# A nanobody on a bacterial FkbM-domain methyltransferase

## The starting design on its target

The target is a methyltransferase FkbM domain-containing protein from Bacteria. The binder is a nanobody, a single antibody domain that reaches its target mainly through three loops, CDR1, CDR2 and CDR3. Nothing here was measured in a laboratory: the structures and the outcomes alike are computed. Residue numbers simply count along each chain as shown, not by an antibody scheme.

Target sequence: MPTIKGALRRLKEAFQVACFPNKFYIYPKDKYLYHNLSYSQEGEDMMLARFFLEQTQGFYVDVGAHHPQRFSNTYYFYLKGWRGINIDAMPGSMENFNKLRPEDINLEFPISDSNQTLTYYEFNEPALNGFCEKTAHERDGLRHYKIIDEKKLITYTLAEILDKYLPLNQEIDFLNIDVEGLDCQVLKSNNWQKYRPKMVLIEDLNLSSLSCIEESTVAAFMNKQDYKLYGKSVCTLIFTAKS

Starting nanobody: QVQLVESGGGPVEAGGSLRLSCAASGRTLSGYIIAWFRQAPGKEREFLSVLFWNSGSTSIADSVKGRFTMSRDPAKITVYLQMNGLKPEDTAVYYCAAADKFSVFYVLEPEEYDDWGQGTQVTVSS

This is the structural model for those sequences.
Amino acid sequence: MPTIKGALRRLKEAFQVACFPNKFYIYPKDKYLYHNLSYSQEGEDMMLARFFLEQTQGFYVDVGAHHPQRFSNTYYFYLKGWRGINIDAMPGSMENFNKLRPEDINLEFPISDSNQTLTYYEFNEPALNGFCEKTAHERDGLRHYKIIDEKKLITYTLAEILDKYLPLNQEIDFLNIDVEGLDCQVLKSNNWQKYRPKMVLIEDLNLSSLSCIEESTVAAFMNKQDYKLYGKSVCTLIFTAKS
Amino acid sequence: QVQLVESGGGPVEAGGSLRLSCAASGRTLSGYIIAWFRQAPGKEREFLSVLFWNSGSTSIADSVKGRFTMSRDPAKITVYLQMNGLKPEDTAVYYCAAADKFSVFYVLEPEEYDDWGQGTQVTVSS
Repeated sequence: MPTIKGALRRLKEAFQVACFPNKFYIYPKDKYLYHNLSYSQEGEDMMLARFFLEQTQGFYVDVGAHHPQRFSNTYYFYLKGWRGINIDAMPGSMENFNKLRPEDINLEFPISDSNQTLTYYEFNEPALNGFCEKTAHERDGLRHYKIIDEKKLITYTLAEILDKYLPLNQEIDFLNIDVEGLDCQVLKSNNWQKYRPKMVLIEDLNLSSLSCIEESTVAAFMNKQDYKLYGKSVCTLIFTAKS
Repeated sequence: QVQLVESGGGPVEAGGSLRLSCAASGRTLSGYIIAWFRQAPGKEREFLSVLFWNSGSTSIADSVKGRFTMSRDPAKITVYLQMNGLKPEDTAVYYCAAADKFSVFYVLEPEEYDDWGQGTQVTVSS
């Protein structure tokens, strides 16, 4: 009886998979059948996976990496054997990266358009931390949020970080920029004559739809660098190098 | 190792001005930052300003903004701290410090800097 019952259960499961493939995403054993797992906030990693179809190795640069897994545009690729440079300015942010992604180059540097000092506003809610004075003061005192510390950090250009840390002769498959309020400064700080990622992802919160693309300063800048718009998620523009 | 020598300190009357100099030697300063700190009696070292050697750009602490400015002379490999409107509370030993910009995370923290001068005394009388 237990052997026959066990055999019937396995036969039932096989029929359910064949007849109701979407239903079997609920079962733990077959939970991921016909799925692609995404770690990104808006599926950007799946868009990149489509572009890099069948490429088993690659190199990414992530500016504003924040967390090694949560809302990551790079963790999907790391699991596939890709490597890269992860950059975030938040103090202590690289501890989790060094633990969970030790094969990557994990860097704790604020990136901007020049060497300067910037105040880093720390909140009682770390998700609100950032460099933008206006945003920080608008949030200070809102509900329960408040600034608990103001640190002064050195900013670096993306070009000089890549000059120092990019492995010799390493090509960059994609560059991701998401640094809340400094995205354009980071973008402009690369040496586009020397470092030309195949794909560039950058957050643009001012672009409400593709019909407004002519108004995007990001798109105008990238077109001058011989990149073309490849796609858009809700908040992210994706560019590819022309020919 | 960067050798740093401060000069230009001394007594000054309240409301007066001084210009401190910090002469650097021993290596190139490419990629370096140079900072001014001061230490009043019984107090911790206080950050005043930083200069990025390659560009010459500077940042000044809020407590002295508008009164103090920092500059450099690349030919003399020297940085300056111009201090105007001096007050008795500006009385301190003034130090210059240097570090490679990639080794400094917290600009305000004295322990982040690798090389220090011996300091120059500024005494502001009322």

In the model, CDR3 does most of the work. Its V107 pairs backbone to backbone with target K152, in the strand E150 to I154. Nearby, Y106 lies against P91, K151 and L153, L108 against K152, and V104 against I154. At the other end of the loop, F102 sits among F109, Y156 and the helix residues E160, I161, K164 and Y165. K101 forms a salt bridge with E160, a side-chain hydrogen bond with N115 and a backbone one with Y156.

CDR2 covers the neighboring patch. F52 rests on N115, Q116, T117 and I154, the S57 side chain bonds to the backbone of N115, and S59 bonds to T117. From CDR1, I33 touches I154.

## CDR1, CDR2 and the reach of CDR3

Trial 1 made the swaps I33->L + L108->M, one in CDR1 and one late in CDR3. Together they are predicted to strengthen binding, and the pair became the working design. L33 still met target I154 and M108 still met K152, as their predecessors had. Both swaps exchange one greasy side chain for another, and the contacts don't explain the gain.

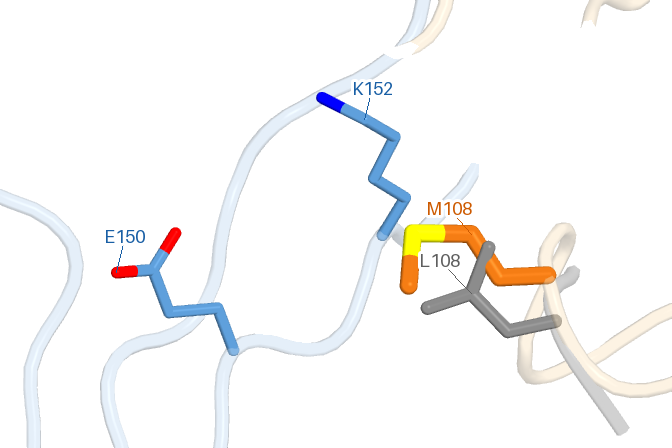
The L108->M swap beside target residues E150 and K152, with the old side chain in gray, the new one in orange and the target's residues in blue. The close-ups each come from a single predicted structure, whose polar contacts are dashed; the discussion ignores those that don't recur across predictions.

Trial 2 combined F52->Y + S57->E in CDR2 with F102->I in CDR3. It is predicted to weaken binding severely, so the working design stayed. The model no longer placed the binder with confidence, leaving no new contacts to compare. F102 had filled a pocket of contacts between F109 and the target helix; isoleucine lacks the flat ring, which may be part of the loss.

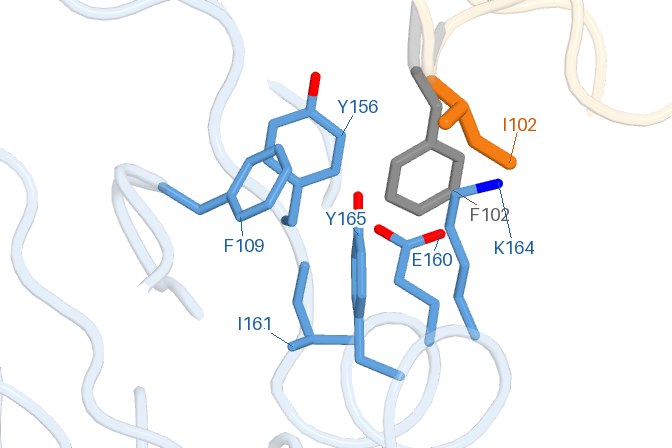
F102->I laid onto the earlier design's pose, near target residues F109, Y156, E160, I161, K164 and Y165.

Trial 3 took F52->V in CDR2 and V104->W + V107->W in CDR3. Predicted affinity decreases sharply, and the working design was kept. Again the binder had no reliable placement. V104 and V107 both touch target I154, and V107 also pairs with K152; two large tryptophans may simply be too bulky for that space.

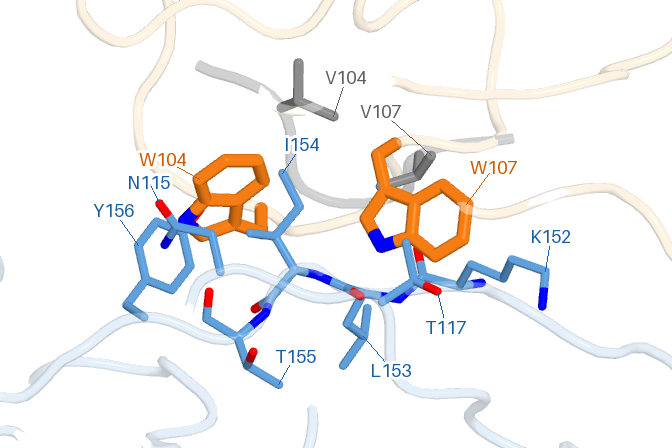
V104->W and V107->W laid onto the earlier design's pose, near target residues T117, K152 and I154.

Trial 4 paired F52->E in CDR2 with Y106->L in CDR3. It comes out far behind in the prediction, and nothing was carried forward. The predicted complex lost its definition. F52 had lain on N115, Q116, T117 and I154, and a charged glutamate is a poor substitute for a greasy ring there, though Y106->L may have contributed.

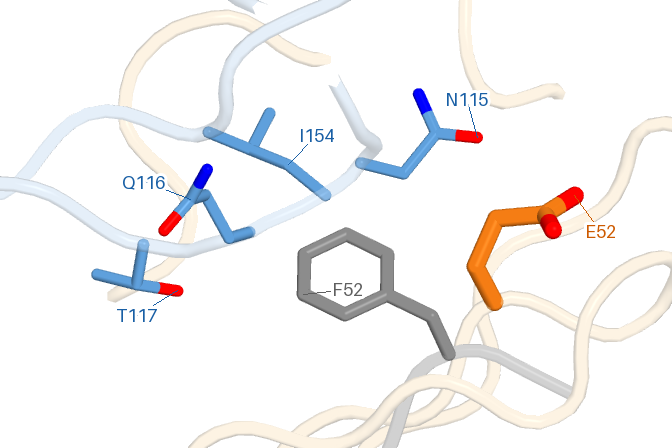
The F52->E swap near target residues N115, Q116, T117 and I154.

## CDR3 along the K151 to I154 strand

Trial 5 joined S59->G in CDR2 to Y106->D in CDR3. This pair comes out ahead in the prediction and became the working design. G59 gave up the hydrogen bond to T117 and kept only a glancing touch. D106 left L153 but stayed against K151, and its side chain gained a hydrogen bond to the backbone of K152; neighboring F105 now met K151 too. An acid beside a lysine is a favorable match of charge, which may outweigh what position 59 lost.

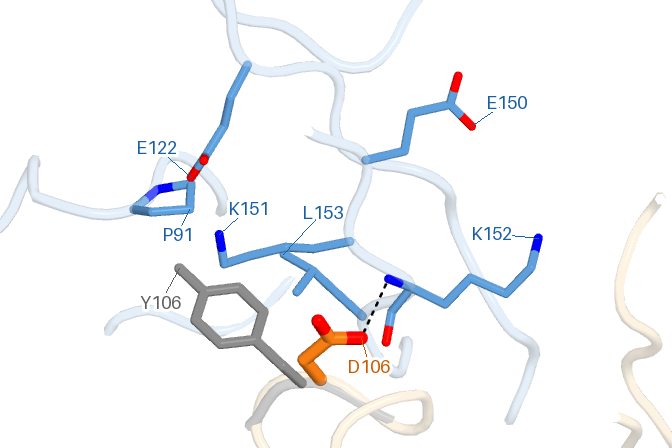
The Y106->D swap near target residues P91, K151, K152 and L153.

Trial 6 brought together S57->Y in CDR2 and K101->M + V107->Q in CDR3. It is predicted to weaken binding by a wide margin, so the working design stood. No trustworthy pose came back. V107 had rested on I154 while pairing with K152, and glutamine puts a polar group where a greasy one had been, one plausible cause among three swaps.

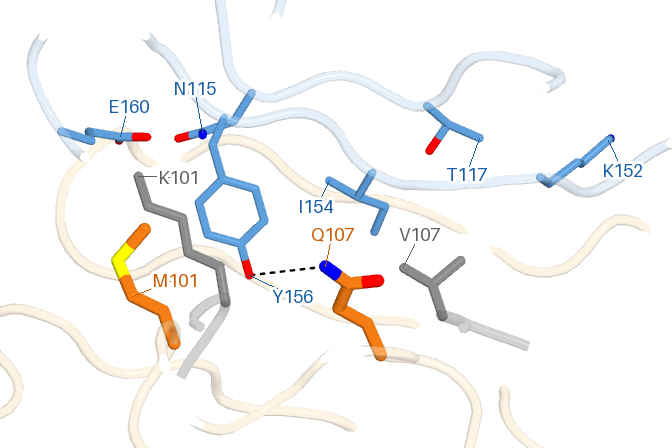
K101->M and V107->Q near target residues N115, K152, I154, Y156 and E160.

Trial 7 tested F52->W in CDR2 with M108->Y in CDR3. Predicted affinity decreases heavily, and the working design remained in place. The model could not settle on a binding mode. Tryptophan keeps the aromatic character of F52 but is larger, so the patch around N115 and I154 may lack room for it; M108->Y also added bulk, beside K151 and K152.

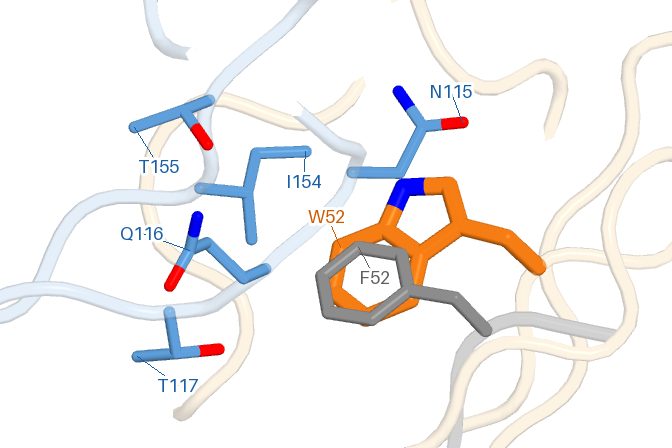
The F52->W swap near target residues N115, Q116, T117 and I154.

Trial 8 changed three CDR3 residues, K101->I + F102->I + D106->N. The trio lands far behind in the prediction and was dropped. Confidence in the pose disappeared. The swaps removed the K101 charge facing E160, the F102 ring against the helix, and the D106 charge beside K151. The lost ring is a reasonable suspect, since F102->I was also present in trial 2, but neither trial isolates it.

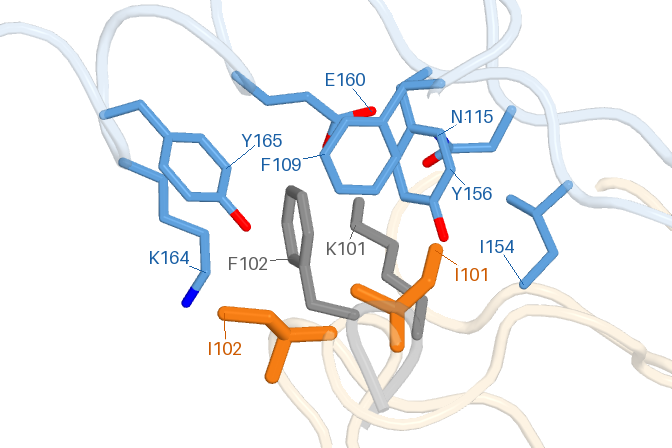
K101->I and F102->I laid onto the earlier design's pose, near target residues F109, N115, Y156, E160 and K164.

## The CDR2 patch at N115 and CDR3 position 106

Trial 9 combined F52->R + S57->K in CDR2 with D106->N in CDR3. It is predicted to weaken binding drastically, leaving the working design as it was. The binder's position could not be modelled reliably. Arginine at 52 puts a charge where the phenylalanine ring had covered I154 and T117, which probably suits that surface badly.

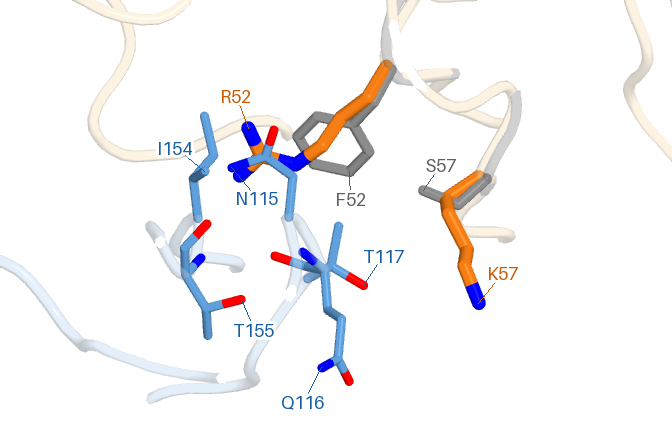
F52->R and S57->K laid onto the earlier design's pose, near target residues N115, Q116, T117 and I154.

Trial 10 made two CDR3 swaps, D106->Y + V107->W. Predicted affinity decreases by a large amount, and neither swap was kept. The pose was lost once more. Tryptophan at 107 was also part of trial 3, and its size may be hard to fit beside K152 and I154. D106->Y gave up the acid next to K151 as well.

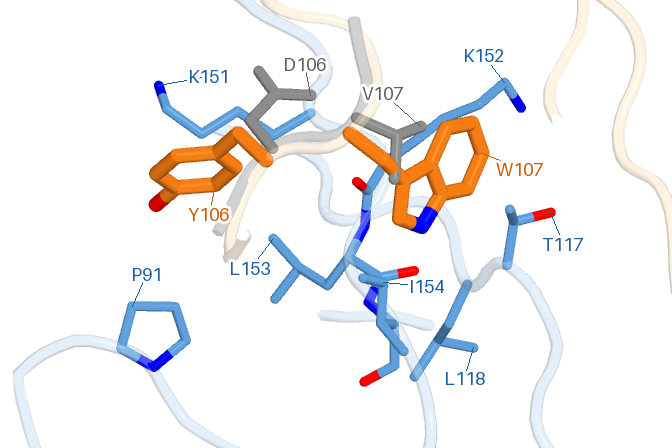
D106->Y and V107->W laid onto the earlier design's pose, near target residues K151, K152, L153 and I154.

Trial 11 set S57->H in CDR2 alongside D106->Q in CDR3. The pair falls far behind in the prediction, and the working design continued unchanged. No dependable contacts could be read from the model. Glutamine is polar like aspartate but uncharged, so it loses the attraction to K151; histidine is also much bulkier than the serine that had bonded to N115.

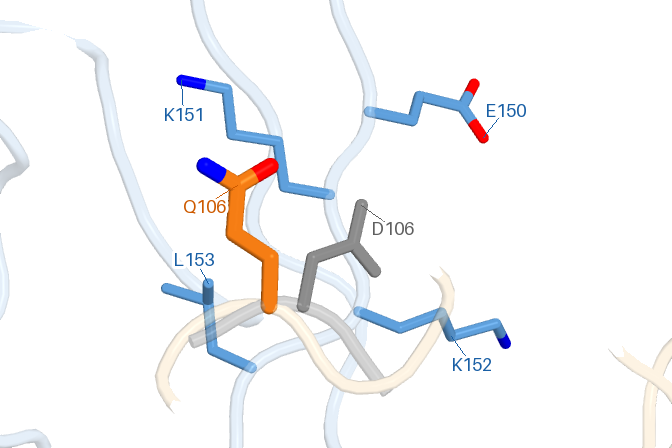
The D106->Q swap near target residues E150, K151, K152 and L153.

Trial 12 gathered F52->L in CDR2 and F105->G + D106->E in CDR3. It is predicted to weaken binding greatly, so the working design held. This time the contacts could be read. L52 kept N115 and I154 but lost Q116 and T117, while G105 lost most of what F105 had against P91, K151 and L153. E106 stayed on K151 but came near the like-charged D149, and its bond to K152 was gone. S57 also lost its bond to N115. Shedding two aromatic rings probably cost much of the contact surface.

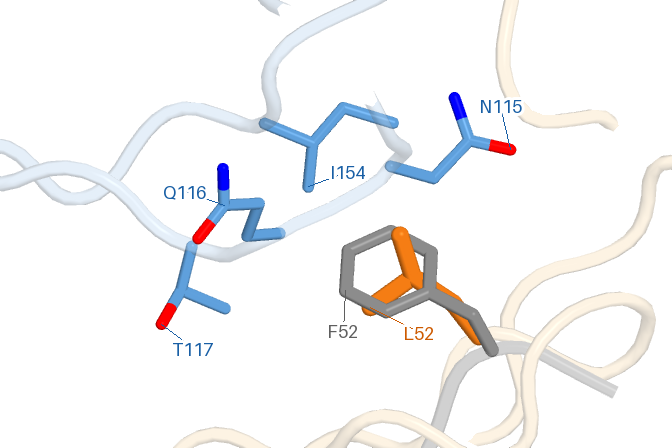
The F52->L swap near target residues N115, Q116, T117 and I154.

## The outer CDR2 contacts and the end of CDR3

Trial 13 put V50->M + S57->A in CDR2 together with K101->I in CDR3. Predicted affinity is essentially unchanged, and the working design was retained. A57 lost the bond to N115, and I101 lost both the salt bridge with E160 and the bond to N115. In exchange, M50 rested on T117 and I101 on I154, with the backbone bond to Y156 intact. New greasy contact may have balanced the lost polar contact.

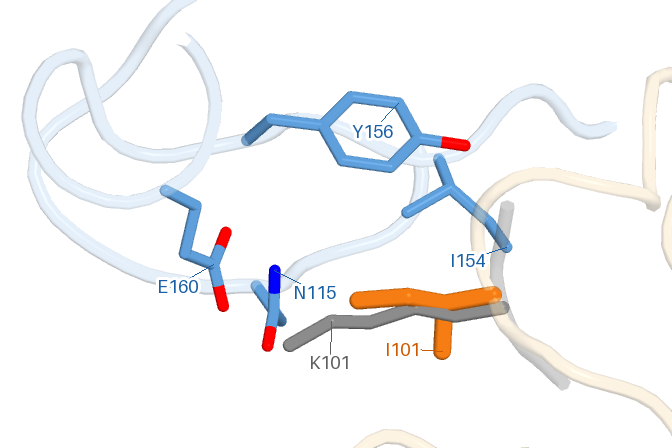
The K101->I swap near target residues N115, I154, Y156 and E160.

Trial 14 took S57->N in CDR2 with M108->Q + P110->A in CDR3. The set is predicted to strengthen binding and became the working design. N57 kept the bond to the backbone of N115 and added one to S114. Q108 stayed against K152 and gained a side-chain bond to the backbone of E150. Position 110 had no steady target contact before or after. The added hydrogen bonds are a likely source of the gain, though the swaps were not separated.

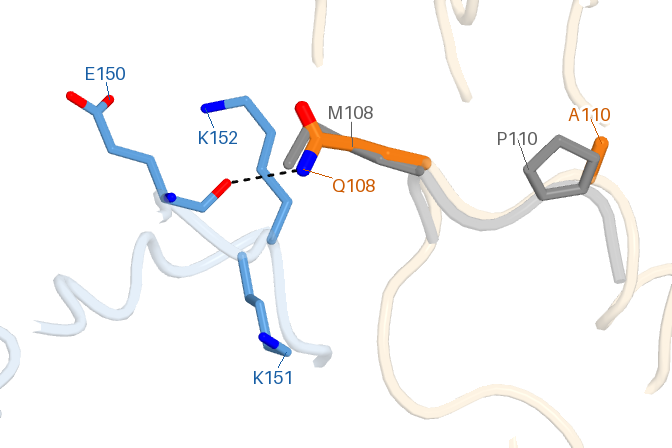
M108->Q and P110->A near target residues E150, K151 and K152.

Trial 15 made the swaps L33->I in CDR1 and D106->Y in CDR3. It comes out behind in the prediction, and the working design was not replaced. I33 met I154 more fully than L33 had, and Y106 reached L153 as well as K151. But the D106 bond to the backbone of K152 was lost, as was the N57 bond to S114. Losing the acid beside K151 probably mattered more than the extra packing.

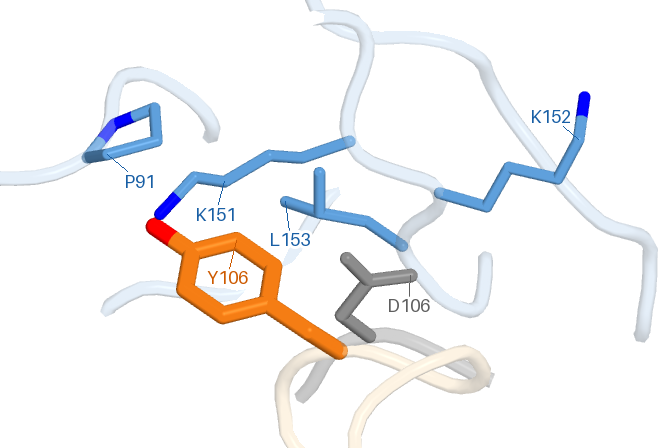
The D106->Y swap near target residues P91, K151, K152 and L153.

Trial 16 tried V107->Y + Q108->T, neighbors in CDR3. Predicted affinity decreases steeply, and the working design was left alone. The model gave no convincing complex. Tyrosine is much larger than the valine beside I154, and threonine is shorter than the glutamine that had reached E150; either could be involved.

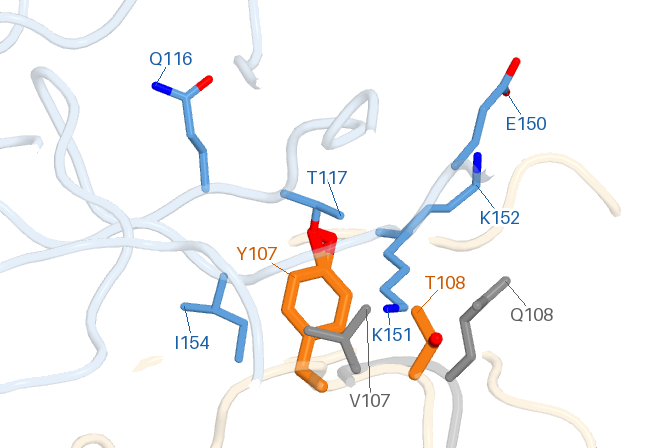
V107->Y and Q108->T near target residues T117, E150, K152 and I154.

## The whole interface

The best design overall is the one from trial 14, predicted to bind far more strongly than the starting nanobody. It carries L33, N57, G59, D106, Q108 and A110.

Final nanobody: QVQLVESGGGPVEAGGSLRLSCAASGRTLSGYLIAWFRQAPGKEREFLSVLFWNSGNTGIADSVKGRFTMSRDPAKITVYLQMNGLKPEDTAVYYCAAADKFSVFDVQEAEEYDDWGQGTQVTVSS

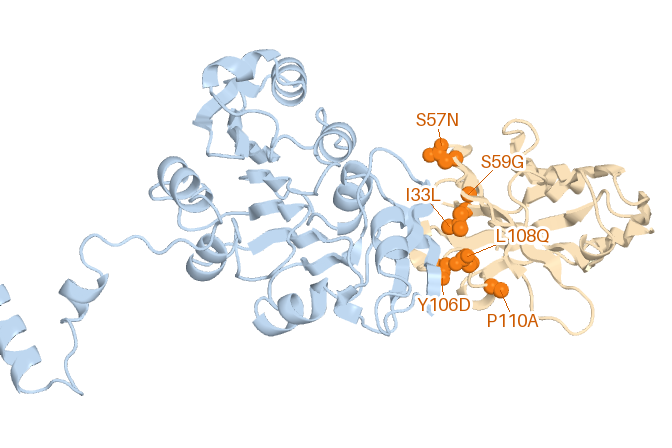
The whole final complex, with the target in pale blue, the binder in pale orange, and the side chains that differ from the start as orange spheres.

## What this target wants from a binder

The predictions favor a CDR3 that pairs with K152 and a CDR2 that covers N115 to T117. Most swaps were tried in company, so these lessons are leanings rather than proofs.

Position 52 appears to want phenylalanine: larger, smaller, polar and charged replacements all appeared in trials that fell far behind. F102, against F109 and the helix, likewise looks worth keeping, as does F105 over P91, K151 and L153, though F105 was changed only once. At 104 and 107, beside I154, the modest, greasy valine is the safer choice; bulk at either, or a polar group at 107, came only with large predicted losses.

Position 57 seems to want something small, with asparagine favored for its bonds to S114 and N115. Position 106 favors aspartate, whose charge suits K151 and whose length avoids the approach to D149 seen with glutamate. Position 108 accepted leucine, methionine and glutamine, with glutamine adding a bond to E150. K101 matches E160 in charge, yet isoleucine was tolerated there in one combination, so that salt bridge may not be essential.

The main things to avoid are charge at 52, bulk at 57 or 107, and losing the acid at 106.